# Recognizing a charged helical surface: a nanobody against a pectinesterase inhibitor domain

A protein surface that mixes charged and nonpolar side chains poses an awkward chemical problem. A binder gains by covering the nonpolar patches, but in doing so it strips water from neighboring charges, which then need new partners. The target here, a pectinesterase inhibitor domain-containing protein from rosids, presented such a surface along its helices and a short loop. The binder was a 122-residue nanobody.

Target sequence, possibly one domain of the full protein: MATTVLKNATDNLNYIEGLIKQTPDPQQERALADCAELYIPVVKYVLPQAIEALSRGHYGFAKYNIADVGKQADNCEKGFSGSSAKSPLTDRNKLVRNLSDIVVAIINVLVKG

Starting nanobody: QVQLVESGGGSVQAGGSLRLSCAASGSTSGILSMGWYRQAPGKQRELVAAIYSLGSTSYADFVKGRFTISRDNAKNTVYLQMNSLKPEDTAVYYCKAFQSNFGSGFSAYDYWGQGTQVTVSS

This is the structural model for those sequences.
């Protein structure tokens, strides 16, 4: 499940790149650039570290990092709130958030059991 | 590779003004934003202001209305005009450039200047 979060975060980053190259709108470019700055560390460092921690039984560290991924998806989405245009990333951010929440819930079951 | 050189820091009395400059050189294609961060002793580095490649700007809540970020594209230089300075603004100010190369496996580079000291006396 954590590798599914990584795949979706990676797909979002690819999608953000395409939008940055196409947009003429300065406000949308700002919000998209901010999202890239949030998602790149998630894909390159945060999720790989959490996946490694899960393999070693370090559930507290893994849970913290995966919850942080959900926060970054929310922060990306919030960056569009100053624009009259609807966020182009809403469904994609929601999916990353929901998958992150599912992984955290699974980790909580593992710790209790 | 991008190199950033800051200038314009120094000491000033409360209520005074300073103008910081950050000149970017090297391979500047793909810079999505440039901006200023600051770090006071014992505190985390925090965003002050950023300017994006299409010209929009972003400001931290604590500096809005007092500071203005601007850019001279011909010189690849970003400026921070700092007015109505307070002792709380005392910090090392760092220029940052965010360059992204999505086509190379999401390579991204945060380039930082060496920092310039701003000291505001009461």

All structures and binding effects were computed, and none was measured experimentally. Numbering is sequential along each chain and follows no antibody scheme.

In the starting model, the nanobody's CDR1 loop touched target I20 and A33, CDR2 lay along the target from P24 to D34, and CDR3 reached across target residues including E17, E37 and I40. Each candidate was made from the working design, the best so far, and compared with it.

## F98Y

F98Y was predicted to impair binding severely. In CDR3, F98 had rested against target A36 and E37, but the tyrosine variant could not be placed reliably on the target. An added hydroxyl needs both room and a polar partner, and the contacts did not reveal whether either was lacking. The starting design was retained.

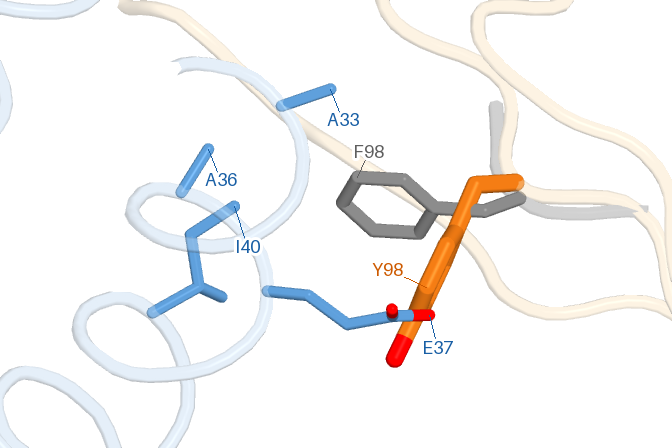
F98Y, overlaid on the earlier design's pose, near target A33, A36, E37 and I40, with the old side chain in gray, the new one in orange and target residues in blue. In every panel, a dashed line is a polar contact in that particular model; the text counts only contacts that most of the models share.

## L32F

The CDR1 change L32F was predicted to be deleterious. Leucine had fitted against target I20 and A33, whereas phenylalanine left the binding geometry uncertain. Both are nonpolar, so the larger, rigid ring may have been the wrong shape for this spot. Leucine stayed.

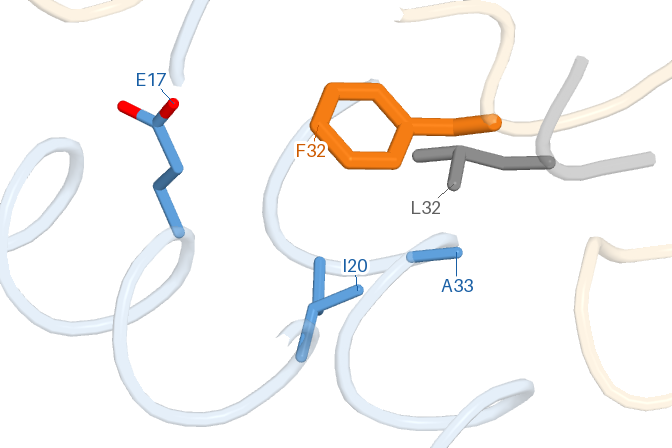
L32F with target E17, I20 and A33.

## F98Y + D110E

Together, F98Y + D110E were predicted to impair binding. Before the changes, F98 touched target A36 and E37, and D110 in CDR3 held its negative charge near the same glutamate. No dependable model of the complex emerged afterward, so the contacts offered no explanation. Neither change was kept.

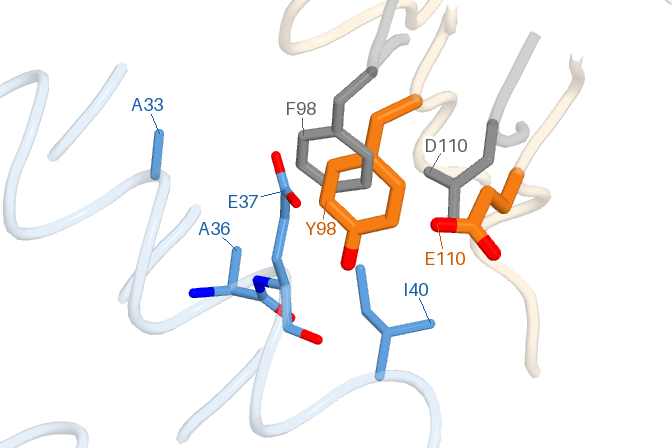
F98Y + D110E with target A33, A36, E37 and I40.

## L32I + S53R

L32I + S53R was predicted to improve binding and became the working design. I32 maintained contact with target I20 but gave up A33. In CDR2, S53 had hydrogen-bonded to target E29. Arginine lay alongside that glutamate, formed a salt bridge and a backbone hydrogen bond with it, and reached the backbone of target I20.

CDR3 contacts shifted too: F98 gained target A33, S100 bonded to target E17, and F102 met target K21, while F106 left target N14. The new charge pair was a plausible source of the gain, although the two changes were not separated.

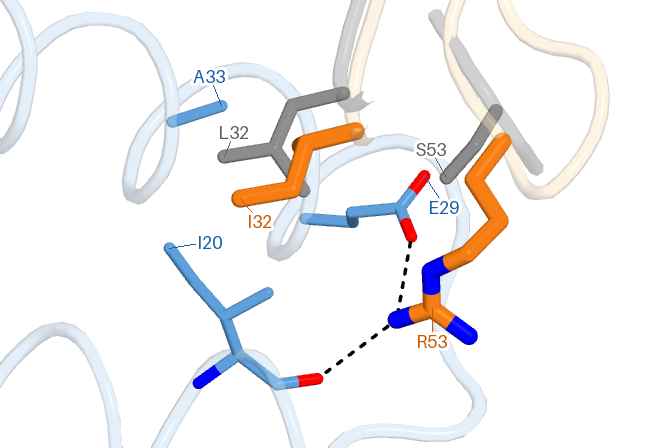
L32I + S53R with target I20, E29 and A33.

## F98Y on the L32I + S53R background

This time F98Y was predicted to be beneficial, and it was carried forward. Tyrosine preserved the phenylalanine's contacts with target A33, A36, E37 and I40, extended them to E17 and I20, and hydrogen-bonded to E17. Elsewhere, I32 picked up target E29, and F106 lost target V43 and K44.

The same change had been strongly unfavorable in the starting design. The intervening changes may have settled the interface so that the hydroxyl could reach a partner. A change rejected in one background can therefore merit another test in the next.

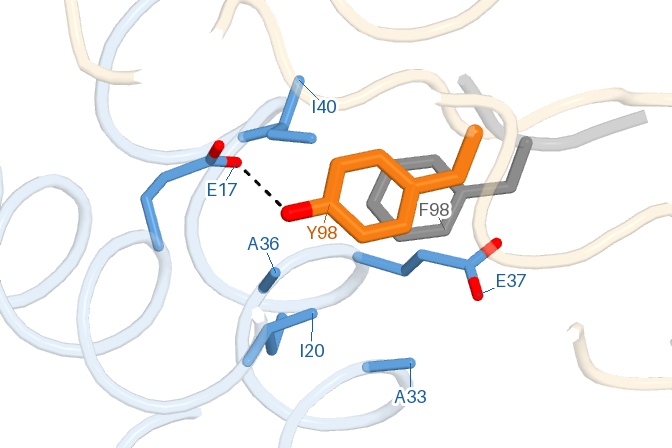
F98Y with target E17, I20, A33, A36, E37 and I40.

## F102S

A large loss of binding was predicted for F102S. The CDR3 phenylalanine had leaned on target K21, which serine only grazed. Contacts between I32 and target E29 and between Y98 and target E17 also thinned out. Lysine offers a long hydrocarbon stem beneath its charge, and the ring probably covered this while supporting the loop. F102 was retained.

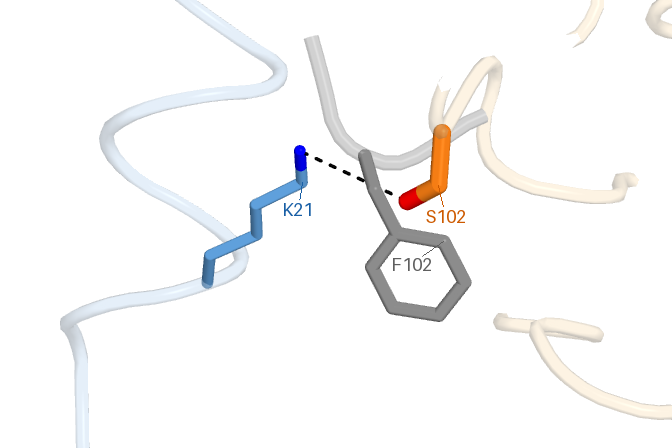
F102S with target K21.

## D110E

On its own in this background, D110E was predicted to improve binding. Like aspartate, glutamate touched target I40 and remained near the like charge of target E37. I32 lost its contact with target E29, and Y98 no longer lay against target E17. These differences did not explain the gain, though a longer side chain might position its carboxylate more comfortably. E110 entered the working design.

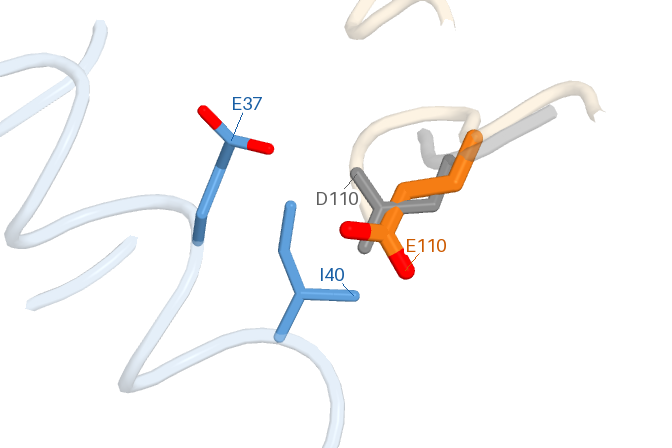
D110E with target E37 and I40.

## L54K

L54K was predicted to be strongly deleterious. In CDR2, L54 had nestled against target P24, P26 and E29, with a backbone hydrogen bond to E29. The lysine variant had no trustworthy bound arrangement. Despite the nearby acid, the proline rings probably suited a branched hydrocarbon better than a flexible, charged chain. The change was discarded.

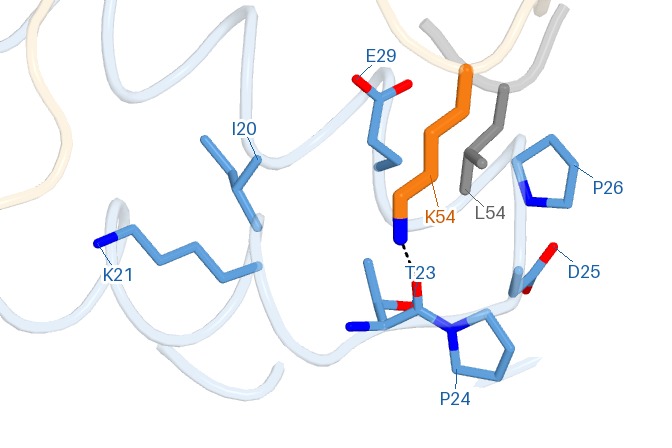
L54K with target I20, K21, T23, P24, D25, P26 and E29.

## T28I + G105T + F106E

The combination T28I + G105T + F106E was predicted to be beneficial and was adopted. Position 28 in CDR1 made no consistent target contact before or after. In CDR3, G105 and F106 had only brushed target N14, and neither replacement engaged the target steadily.

The gains appeared elsewhere: R53 lay against target E29, the N101 backbone bonded to target E17, and Y109 met target L13, while A108 lost target I40. An indirect effect on loop shape was plausible, but no single change could be credited.

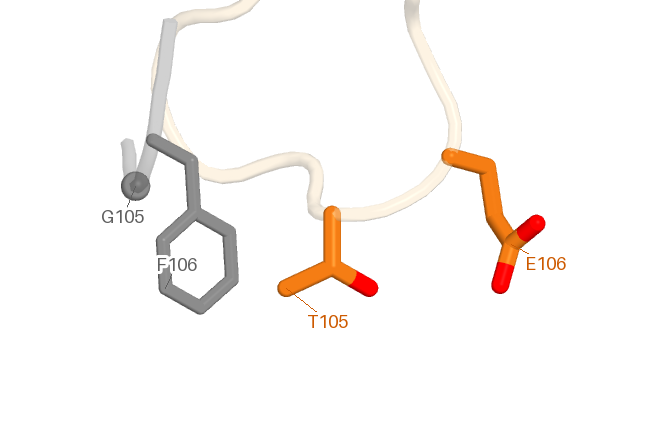
G105T and F106E, with the old binder superimposed on the new pose and no target residue near enough to be drawn.

## S100M + N101D

Binding was predicted to suffer greatly from S100M + N101D. Both CDR3 residues had hydrogen-bonded to target E17, S100 through its side chain and N101 through its backbone. Methionine substituted simple contact with target E17 and I20, and aspartate made no lasting contact. Y109 also lost target L13, and E110 lost target I40. Removing a donor and adding a negative charge near E17 could each have contributed. The pair was rejected.

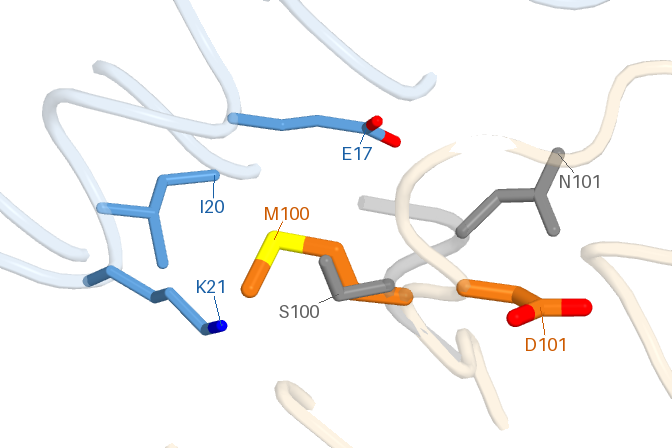
S100M + N101D with target E17, I20 and K21.

## Y109V

Y109V was predicted to impair binding sharply. The CDR3 tyrosine had spanned target L13, E17, I40 and K44, whereas valine scarcely reached K44. F102 also came away from target E17. Valine was apparently too short to cover this broad patch, and tyrosine stayed.

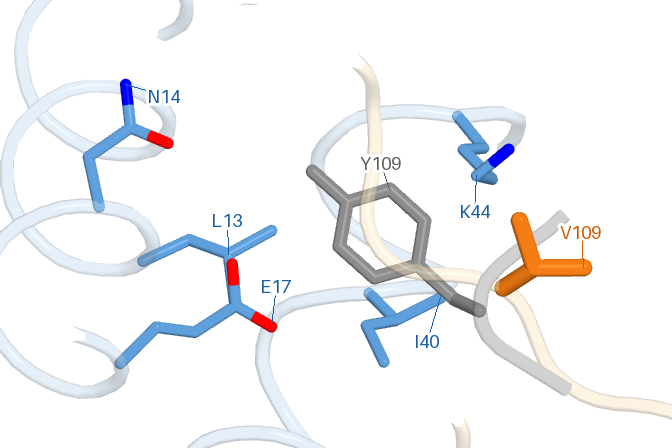
Y109V with target L13, N14, E17, I40 and K44.

## Y98N

The prediction for Y98N was strongly deleterious. Y98 had combined a hydrogen bond to target E17 with coverage of A33, A36, E37 and I40, and without it the complex could not be modelled with confidence. Asparagine can donate hydrogen bonds, but it probably lacked the necessary reach and nonpolar area. The working design was unchanged.

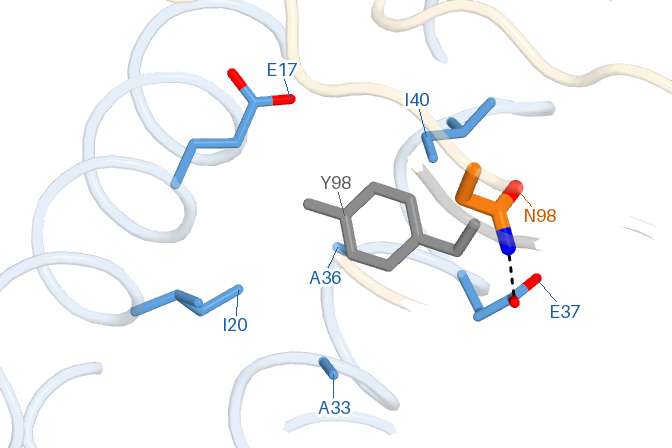
Y98N with target E17, I20, A33, A36, E37 and I40.

## Y109W

Y109W was predicted to be about neutral. Tryptophan covered target L13, I40 and K44 as tyrosine had, and hydrogen-bonded to E17 where tyrosine had merely touched it. Meanwhile, R53 lost some contact with target E29. Set beside the valine result, this suggested that either large aromatic ring could serve. With no clear advantage, the change was not adopted.

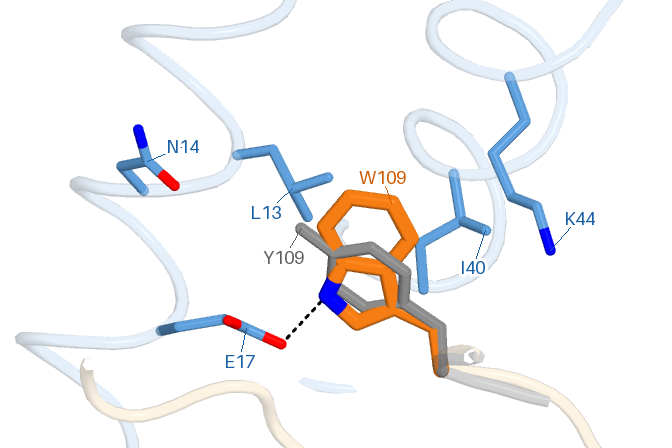
Y109W with target L13, N14, E17, I40 and K44.

## E110A

E110A was predicted to impair binding. Alanine removed the negative charge near target E37, but it also gave up the contact with target I40, and the backbone hydrogen bond from binder T57 to target R30 disappeared. The longer side chain seemed to be worth more than any relief from repulsion. E110 was kept.

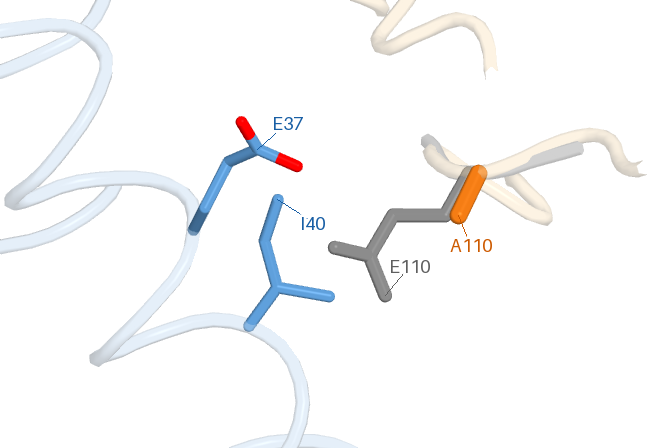
E110A with target E37 and I40.

## K96N

For K96N, the predicted effect was severely deleterious. K96, at the base of CDR3, had formed a salt bridge with target E37, and the asparagine variant yielded no reliable docking arrangement. A short, neutral amide could not replace that charge pair, which may also have offset the nearby charge of binder E110. Lysine remained.

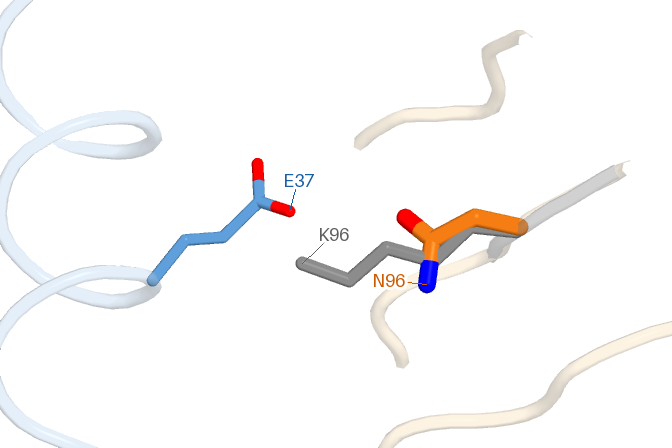
K96N, overlaid on the earlier design's pose, with target E37.

## R53N

R53N was predicted to impair binding substantially. Asparagine retained only the backbone hydrogen bond to target E29. Gone were arginine's salt bridge and close fit with that residue, along with its bond to the backbone of target I20. Polarity without length and charge appeared insufficient, and the change was dropped.

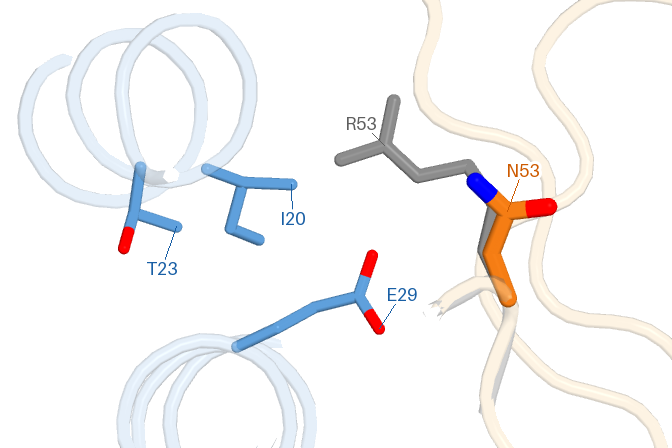
R53N with target I20, T23 and E29.

## S100H

S100H was predicted to be highly deleterious. Serine's hydrogen bond to target E17 gave way to one with the E17 backbone, and the histidine ring pressed against target E17 and I20. Binder A108 lost its backbone hydrogen bond to target K44. As may have happened with methionine, the extra bulk perhaps displaced the loop. S100 was preserved.

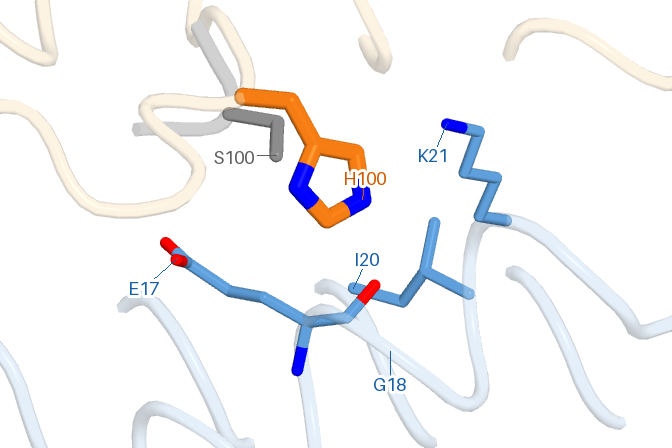
S100H with target E17, G18, I20 and K21.

## R53F

A major impairment of binding was predicted for R53F. Arginine had linked target E29 to the backbone of I20, while the phenylalanine variant's position on the target was unresolved. The ring supplied bulk but neither charge nor a side-chain hydrogen-bond donor, which probably left those groups without a partner. Arginine stayed.

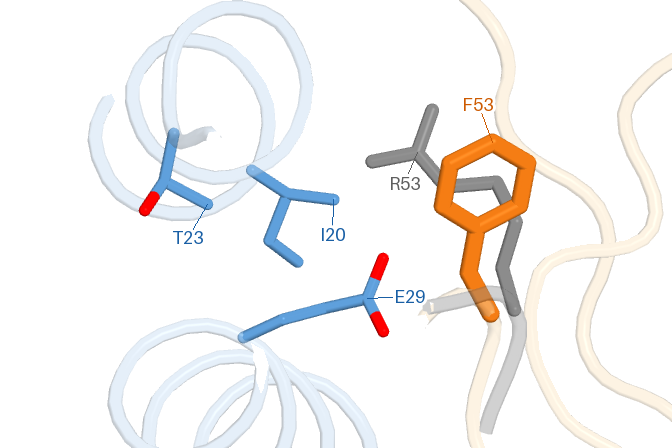
R53F, overlaid on the earlier design's pose, with target I20, T23 and E29.

## The resulting design

The best design carried T28I + L32I + S53R + F98Y + G105T + F106E + D110E. It was predicted to bind far better than the starting nanobody, and its interface was modelled with confidence.

Final nanobody: QVQLVESGGGSVQAGGSLRLSCAASGSISGIISMGWYRQAPGKQRELVAAIYRLGSTSYADFVKGRFTISRDNAKNTVYLQMNSLKPEDTAVYYCKAYQSNFGSTESAYEYWGQGTQVTVSS

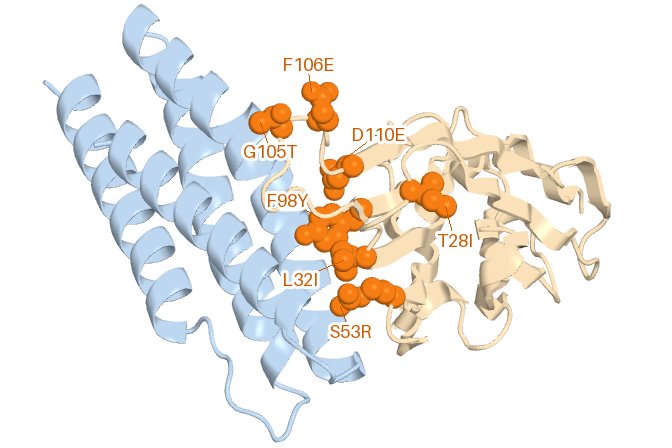
The whole final complex, with the target in pale blue, the binder in pale orange and side chains that differ from the start as orange spheres.

## What the target wants from a binder

The predictions favored long, positive side chains opposite the target's glutamates: binder R53 for target E29 and binder K96 for target E37. Target E17 was well served by hydrogen bonds from binder Y98, a small S100 and the backbone of N101 and F102.

The nonpolar patches called for matched shapes. Favored binder residues were an aliphatic side chain at 32 against target I20, leucine at 54 against the target's prolines, and aromatic rings at 98, 102 and 109. Tyrosine and tryptophan were comparable at 109, while tyrosine at 98 was favorable only after L32I + S53R. At 110, glutamate beside target I40 was preferred to aspartate or alanine despite the nearby like charge. Binder Y52 and S56 contacted the target from P26 to D34 in both the starting and final models, but were never varied.

The predictions argued against neutral replacements at 53 or 96, small residues in place of the CDR3 rings, lysine at 54, and added bulk at 32 or 100.